# Substitutions in a minibinder against archaeal ribosomal protein eL33

The target was the archaeal large ribosomal subunit protein eL33.

Target sequence: MKGAVISIRRGLKRQYPNQAILVIKGVNSFNEACRLIGRKVILTLNSNKRIIGKIIRAHGKKGKVIARFRKPLPGQVIGTKVEIL

Starting binder: DLPSLRTIANLMIRGRLGDDLDDPDVREIARILRREARLYSDDKKDAKRFFRRIRRLIRKKYGDKYDDFIEYVGDFGEDYIEYLEDNQ

Co-folded model of the target and the binder:
Amino acid sequence: MKGAVISIRRGLKRQYPNQAILVIKGVNSFNEACRLIGRKVILTLNSNKRIIGKIIRAHGKKGKVIARFRKPLPGQVIGTKVEIL
Amino acid sequence: DLPSLRTIANLMIRGRLGDDLDDPDVREIARILRREARLYSDDKKDAKRFFRRIRRLIRKKYGDKYDDFIEYVGDFGEDYIEYLEDNQ
Repeated sequence: MKGAVISIRRGLKRQYPNQAILVIKGVNSFNEACRLIGRKVILTLNSNKRIIGKIIRAHGKKGKVIARFRKPLPGQVIGTKVEIL
Repeated sequence: DLPSLRTIANLMIRGRLGDDLDDPDVREIARILRREARLYSDDKKDAKRFFRRIRRLIRKKYGDKYDDFIEYVGDFGEDYIEYLEDNQ
């Protein structure tokens, strides 16, 4: 299952540097996004380095999700492809 | 085709608590989520009460220790309530 990072999560008063908002191909509703909660996410950097994360919740009503990664994400990850296991 | 509050409670456990279930406090939070989900209907009014109740119970019992999870519950709850409004 394929997706992409669309942003690094920011709150109103805090940042979540290890969390990203993802778009996922073929996932277009809150209910579909919820079915993915708990799945692992692999983010592959341009250096072929892999960062592992997990989908922790749906984000909004259009099928986006939030994933939490094991380490903080560099800003250049925006637009990077991910794989959902 | 709407996820129930019982389903939402299990999803919150899987999404944010699942890696820490060896901690007795985290197991107790999971038990609270499942118990409270059984006490509310799946309509908008009761769903709002459920999310408020969960946050209140966790803060009362644990203070600030689980503020990140309390915020997660609030955020997930807002999106779920909006989804209910659009699909009921």

All structures, and every gain, loss or lack of change in binding, were computational estimates rather than measurements.

## The surface around target F30, C34 and I37

In trial 1, when Y80->I and D86->S were introduced into helix 4 of the binder, the predicted complex was far weaker than that of the starting design, the initial incumbent. Y80 had rested against target F30, and D86 had lain against target K61 and formed a salt bridge with it. The variant could not be placed reliably on the target. It lacked both the aromatic ring and the charge, and either loss may have been responsible.

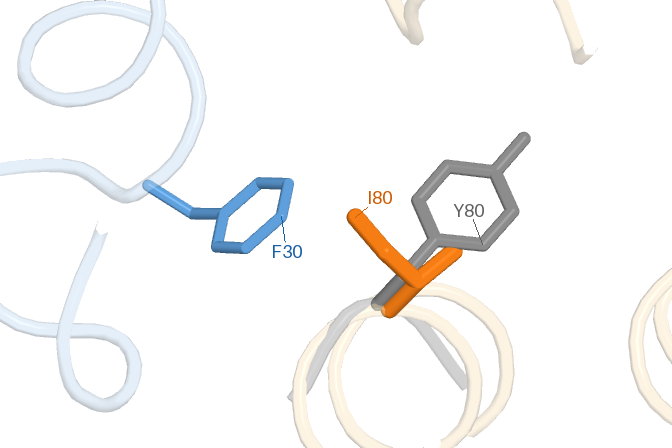
Y80->I near target F30, overlaid on the earlier pose, with the old side chain gray, the new one orange and target residues blue. Only one of the repeated predictions is pictured each time, with dashes for its possible hydrogen bonds; the text follows the consensus of the predictions, so the two can differ.

In trial 2, after D1->E, R14->E and F76->V, predicted affinity was much lower. Binder D1 had engaged target N31 and R35, binder R14 had hydrogen-bonded to the backbone of target I37, and F76 in helix 4 had covered target F30, C34 and I37. No dependable binding mode emerged. The charge reversal at 14 and the smaller side chain at 76 were both plausible causes.

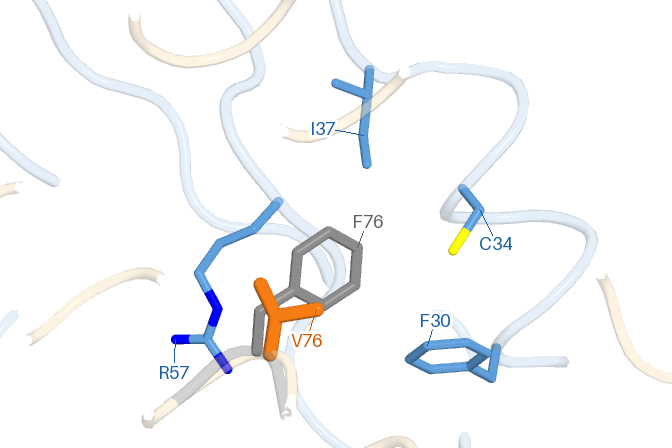
F76->V overlaid on the earlier pose, with target F30, C34, I37 and R57.

For the L11->E variant of trial 3, the modelled interface bound far worse. L11, in helix 1, had made nonpolar contact with target C34 and I37, and the glutamate variant had no well-defined pose. Burying a carboxylate against these residues would strip it of water without supplying a partner, which probably explained the loss.

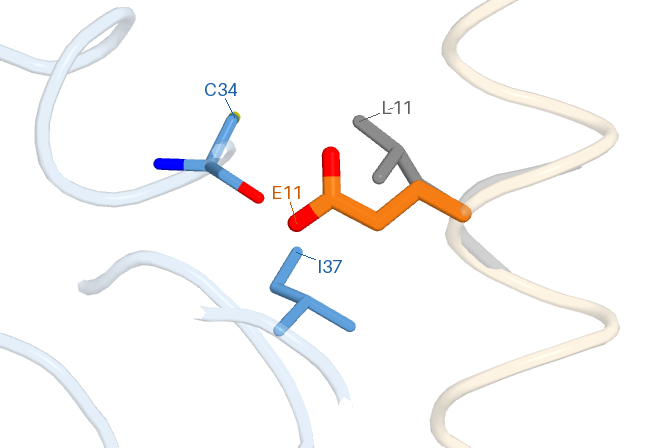
L11->E overlaid on the earlier pose, with target C34 and I37.

Predicted binding with F76->N, in trial 4, worsened sharply. Asparagine replaced the ring that had spanned target F30, C34 and I37 with a short polar amide, and the binder's position became uncertain. This lone substitution suggested that the patch depended on the size, shape or nonpolar character of phenylalanine.

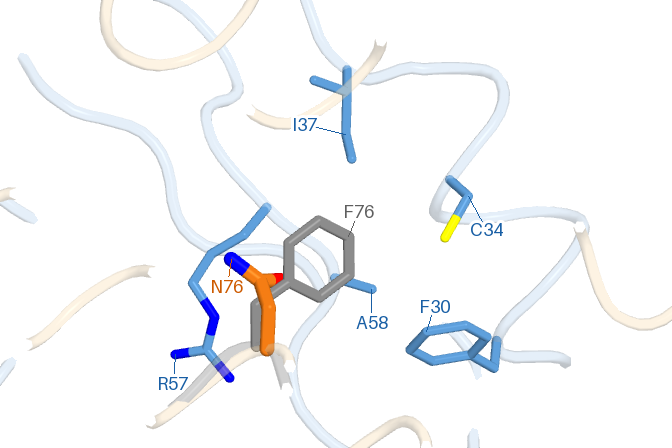
F76->N overlaid on the earlier pose, with target F30, C34, I37, R57 and A58.

For G15->D, E71->S and E82->D in trial 5, computed binding was much lower. G15 in helix 1 had sat just within reach of target I37 and the K54 to I56 strand. In helix 4, E71 had hydrogen-bonded to target Y16, and E82 had grazed target K61. The variant gave no trustworthy complex. Aspartate may have crowded the space left by glycine, although shortening the glutamates could also have contributed.

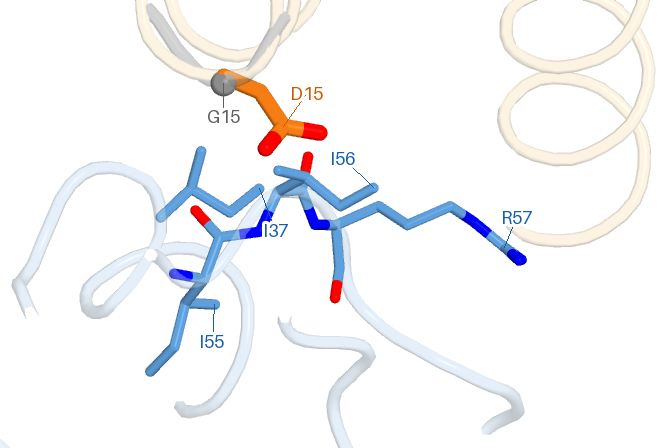
G15->D overlaid on the earlier pose, with target I37, I55, I56 and R57.

In the F76->Y variant of trial 6, the binder's predicted hold on the target was far weaker. Tyrosine kept the ring that had met target F30, C34 and I37 and added only a hydroxyl, yet no reliable pose was found. Together with the asparagine result, this implied a closely fitted site with little tolerance for polar groups.

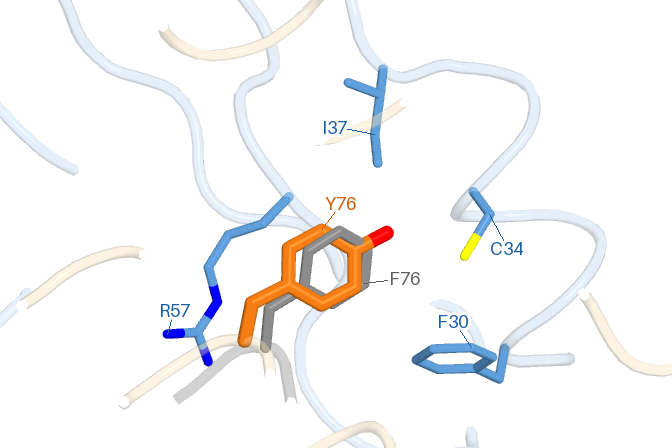
F76->Y with target F30, C34, I37 and R57.

## The binder's N-terminus and helix 1

In trial 7, when D1->L was introduced, the modelled complex was about as tight as the incumbent's. Leucine in this terminal loop gave up the salt bridge with target R35 but retained the backbone hydrogen bond to target N31. The salt bridge therefore seemed to add little, as is common for exposed ion pairs at flexible chain ends. The incumbent was kept.

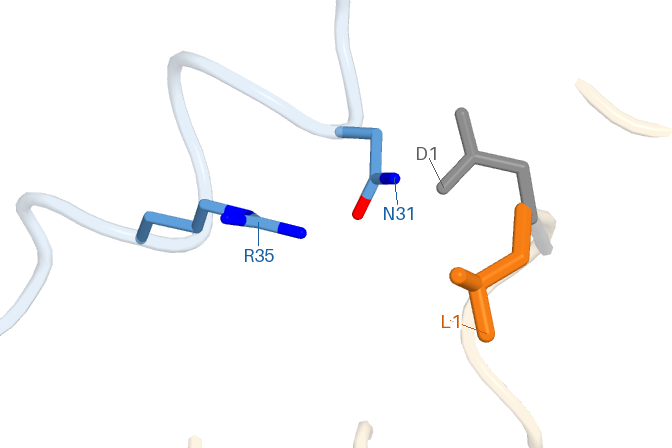
D1->L with target N31 and R35.

In trial 8, after R14->K and G74->E, predicted affinity was much higher, and the variant became the incumbent. Binder K14 kept the backbone hydrogen bond to target K54 but lacked arginine's bond to the backbone of target I37. Position 74 had no persistent target contact before or after. Elsewhere, binder P3 gained contact with target F30 and binder F76 with target A58, while binder D79 lost contact with F30.

The contacts at the substituted positions did not explain the gain. Glutamate favors a helix more than glycine does and may have steadied helix 4, but neither substitution was tested alone.

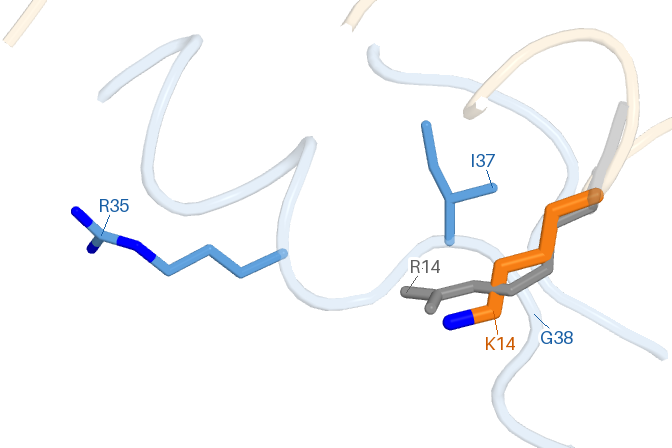
R14->K with target R35, I37 and G38.

For the L11->K variant of trial 9, the computed interface bound far worse than the new incumbent's. Leucine's contact with target C34 and I37 gave way to an unresolved binding mode. Since glutamate had fared similarly, the obstacle appeared to be a charge of either sign on this nonpolar surface.

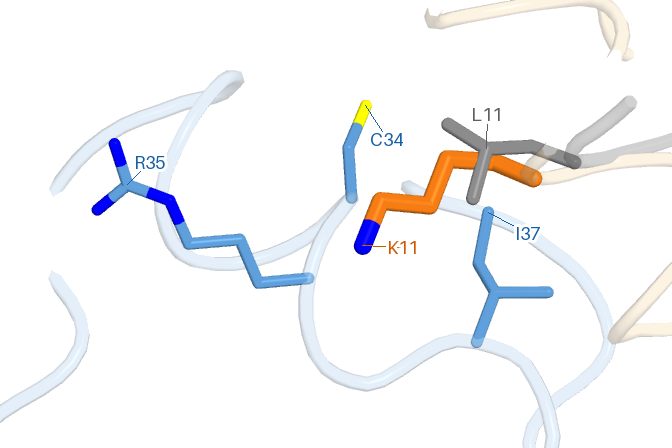
L11->K with target C34, R35 and I37.

Predicted binding with L11->V and E71->L, in trial 10, worsened greatly. In the incumbent, L11 reached target C34 and I37, while E71 formed a salt bridge with target R14 and a hydrogen bond to target Y16. The variant could not be positioned with confidence. Valine is shorter than leucine and less suited to a helix, and leucine cannot make glutamate's polar bonds, so either substitution could have been costly.

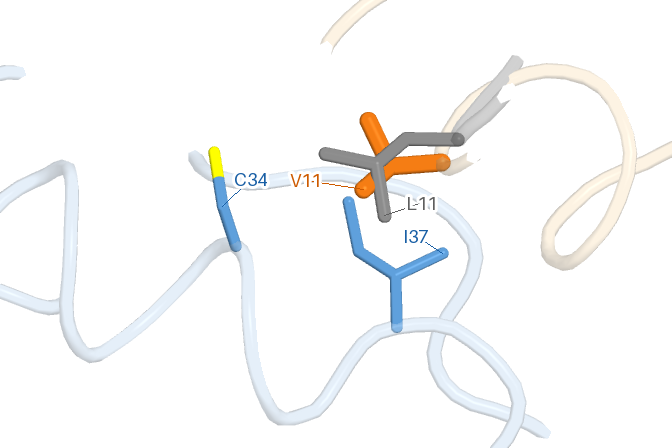
L11->V with target C34 and I37.

For T7->E in trial 11, computed binding was essentially steady. Neither threonine nor glutamate at this helix 1 position made lasting contact with the target, which probably explained why a charge was tolerated here, only one turn from L11. The substitution was not carried forward.

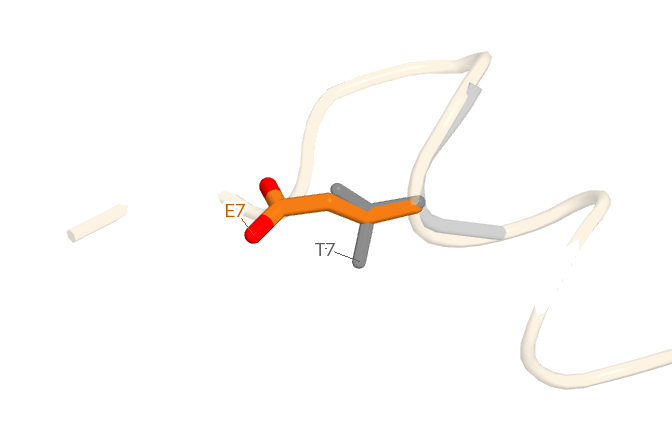
T7->E, with no target residue near enough to be drawn.

## Helix 4 and its polar partners

In the variant of trial 12, carrying E71->L, F76->M and Y80->K, the predicted hold on the target was far weaker. E71 had bonded to target R14 and Y16, F76 had contacted target F30, C34, I37, R57 and A58, and Y80 had adjoined F30. No credible pose remained. Methionine is nonpolar but lacks a flat, rigid ring, though the accompanying substitutions prevented any separate judgment of it.

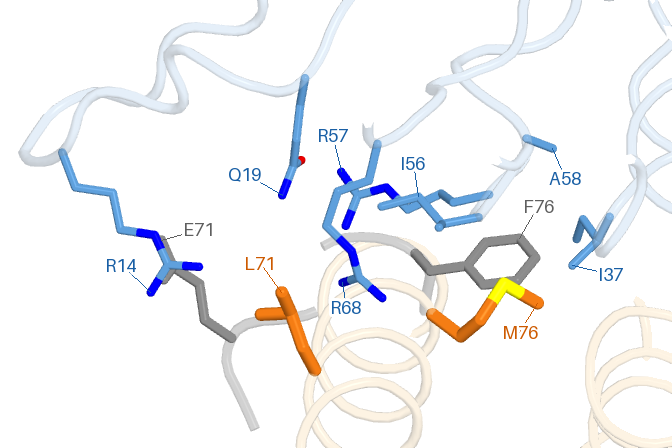
F76->M and E71->L with target R14, Q19, I37, I56, R57, A58 and R68.

In trial 13, when K14->I, E71->Q and D79->Y were introduced, the modelled complex was much weaker. Binder K14 had bonded to target K54 through its backbone. E71 and D79 had formed salt bridges with target R14 and R57, respectively, and D79 had also hydrogen-bonded to the backbone of target G60. The variant's placement was unreliable. Removing acidic groups that faced arginines was a plausible cause, as was the bulk of tyrosine.

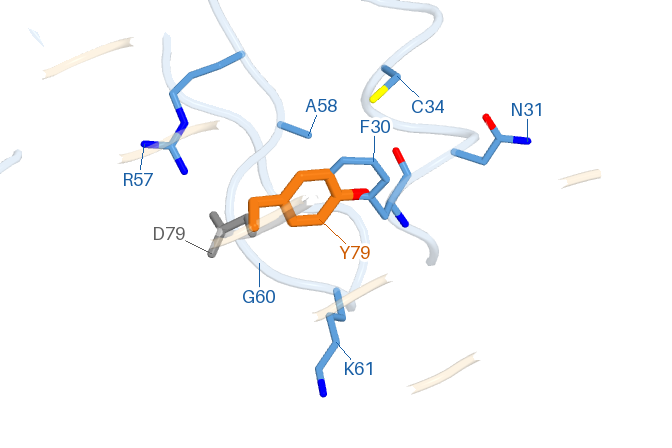
D79->Y overlaid on the earlier pose, with target F30, N31, C34, R57, A58, G60 and K61.

In trial 14, after K14->P, E71->W and D86->S, predicted affinity was far lower. The prediction did not settle on a complex. Proline tends to disrupt a helix and may have disturbed the backbone bond from binder position 14 to target K54. Tryptophan and serine also removed the charges that had paired with target R14 and K61, so the cause could not be narrowed down.

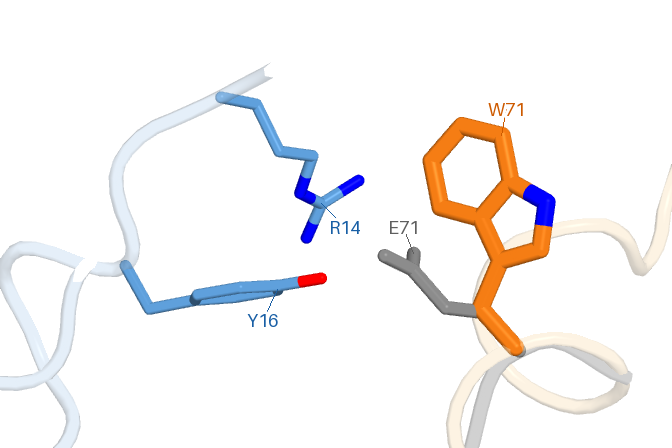
E71->W overlaid on the earlier pose, with target R14 and Y16.

## The N-terminal loop and the helix 1 face

For the D1->V and I8->V variant of trial 15, the modelled interface bound far worse. V1 preserved the backbone hydrogen bond to target N31. In helix 1, however, V8 no longer maintained the contact that I8 had made with target F30, and binder F76 lost contact with target A58. Because position 1 had earlier tolerated leucine, the shortening at position 8 was the likelier cause, although it was not isolated.

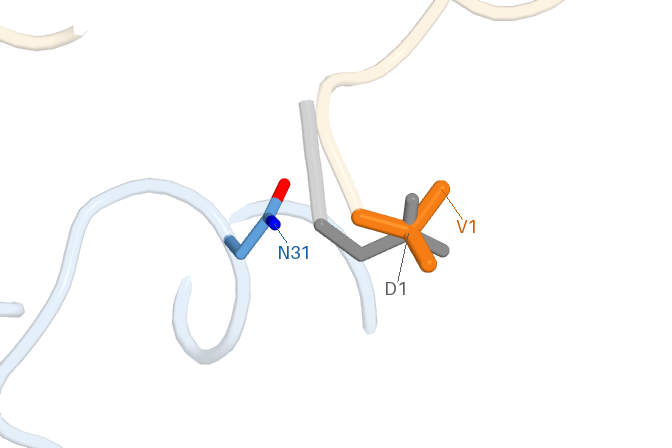
D1->V with target N31.

Predicted binding with L11->F, K14->L and Y83->F, in trial 16, worsened, though less severely. F11 still met target C34 and I37, and F83 in helix 4 still met target F30. L14 kept the backbone bond to target K54 and added contact with target I37 and G38. These contacts did not account for the decline, and the added nonpolar contact did not prevent it.

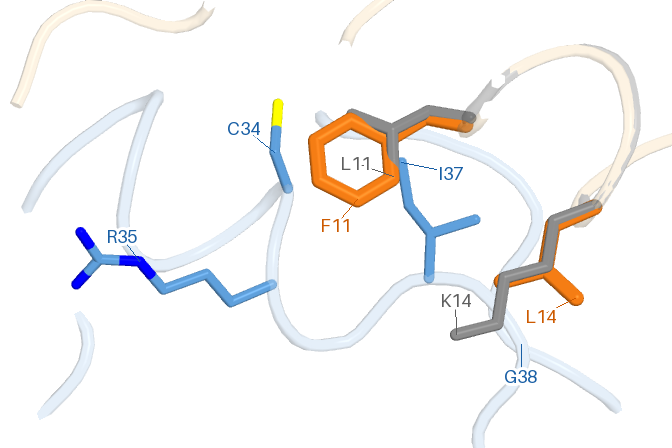
K14->L and L11->F with target C34, R35, I37 and G38.

For K14->N, D19->Q and F76->Y in trial 17, computed binding was much lower. Binder K14 and the loop residue D19 had both engaged target K54, through a backbone hydrogen bond and a salt bridge, respectively. The variant had no convincing pose. Tyrosine at 76 had already caused a large loss on its own in the starting design, so this result revealed little about positions 14 and 19.

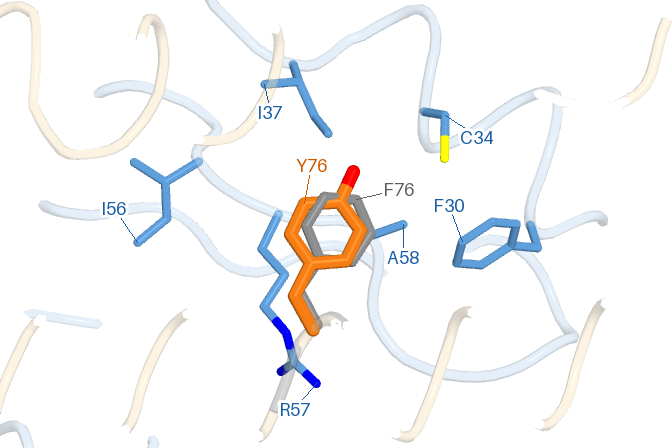
F76->Y with target F30, C34, I37, I56, R57 and A58.

In the variant of trial 18, carrying L2->P, D25->E and I32->L, the predicted hold on the target was stronger, and all three substitutions passed into the incumbent. L2 had made no sustained contact, whereas P2 lightly brushed target N31. Positions 25 and 32, in helix 2, had no steady contact in either design. So small a contact change hardly explained the gain. Proline may have stiffened the loop, or glutamate and leucine may have stabilized helix 2.

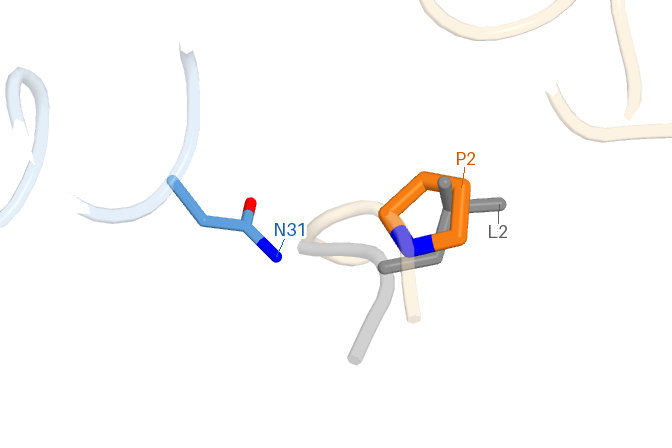
L2->P with target N31.

In trial 19, when P3->L was introduced, the modelled complex was tighter, and this variant became the incumbent. P3 had lain against target F30 and N31. Leucine kept those contacts and extended to target C34, while binder D79 regained contact with F30. The longer nonpolar side chain probably covered more of the patch already engaged by binder L11 and F76.

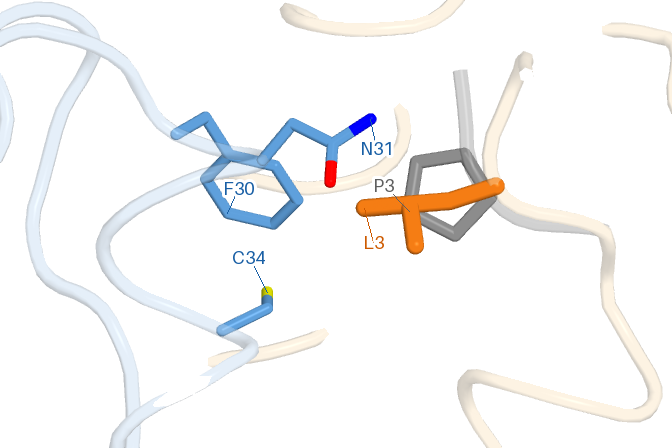
P3->L with target F30, N31 and C34.

## What the target wants from a binder

The best design came from trial 19 and carried L2->P, P3->L, R14->K, D25->E, I32->L and G74->E. It was predicted to bind far better than the starting design, with a confidently modelled interface.

Final binder: DPLSLRTIANLMIKGRLGDDLDDPEVREIARLLRREARLYSDDKKDAKRFFRRIRRLIRKKYGDKYDDFIEYVEDFGEDYIEYLEDNQ

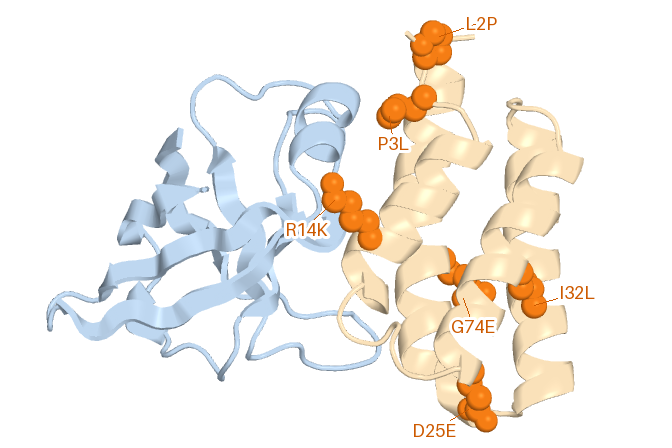
The whole final complex, with the target pale blue, the binder pale orange and side chains that differ from the start as orange spheres.

The predictions favored well-fitted nonpolar coverage of target F30, C34 and I37. Single substitutions gave the clearest support to phenylalanine at binder position 76 and leucine at positions 11 and 3. Binder I8, Y80 and Y83 also surrounded F30, and Y72 lay along target I56 and R57, although their individual contributions were not isolated.

Around this patch, the favored designs matched the target's basic residues with acidic ones: binder D19 with K54, D68 and E71 with R14, D75 with R9, D79 with R57 and D86 with K61. Those that were replaced were changed only in combinations, so the evidence for each was weaker. The best design also kept glycine at 15 and lysine at 14, where the hydrogen bond to the backbone of target I37 was again present. Positions 1 and 7 each tolerated a change of charge.

The predictions argued most directly against a charge at position 11 and against polar groups at 76, even a single added hydroxyl. With less certainty, they disfavored shortening the nonpolar side chains at 8 and 11 or removing the acidic residues that faced the target's arginines and lysines.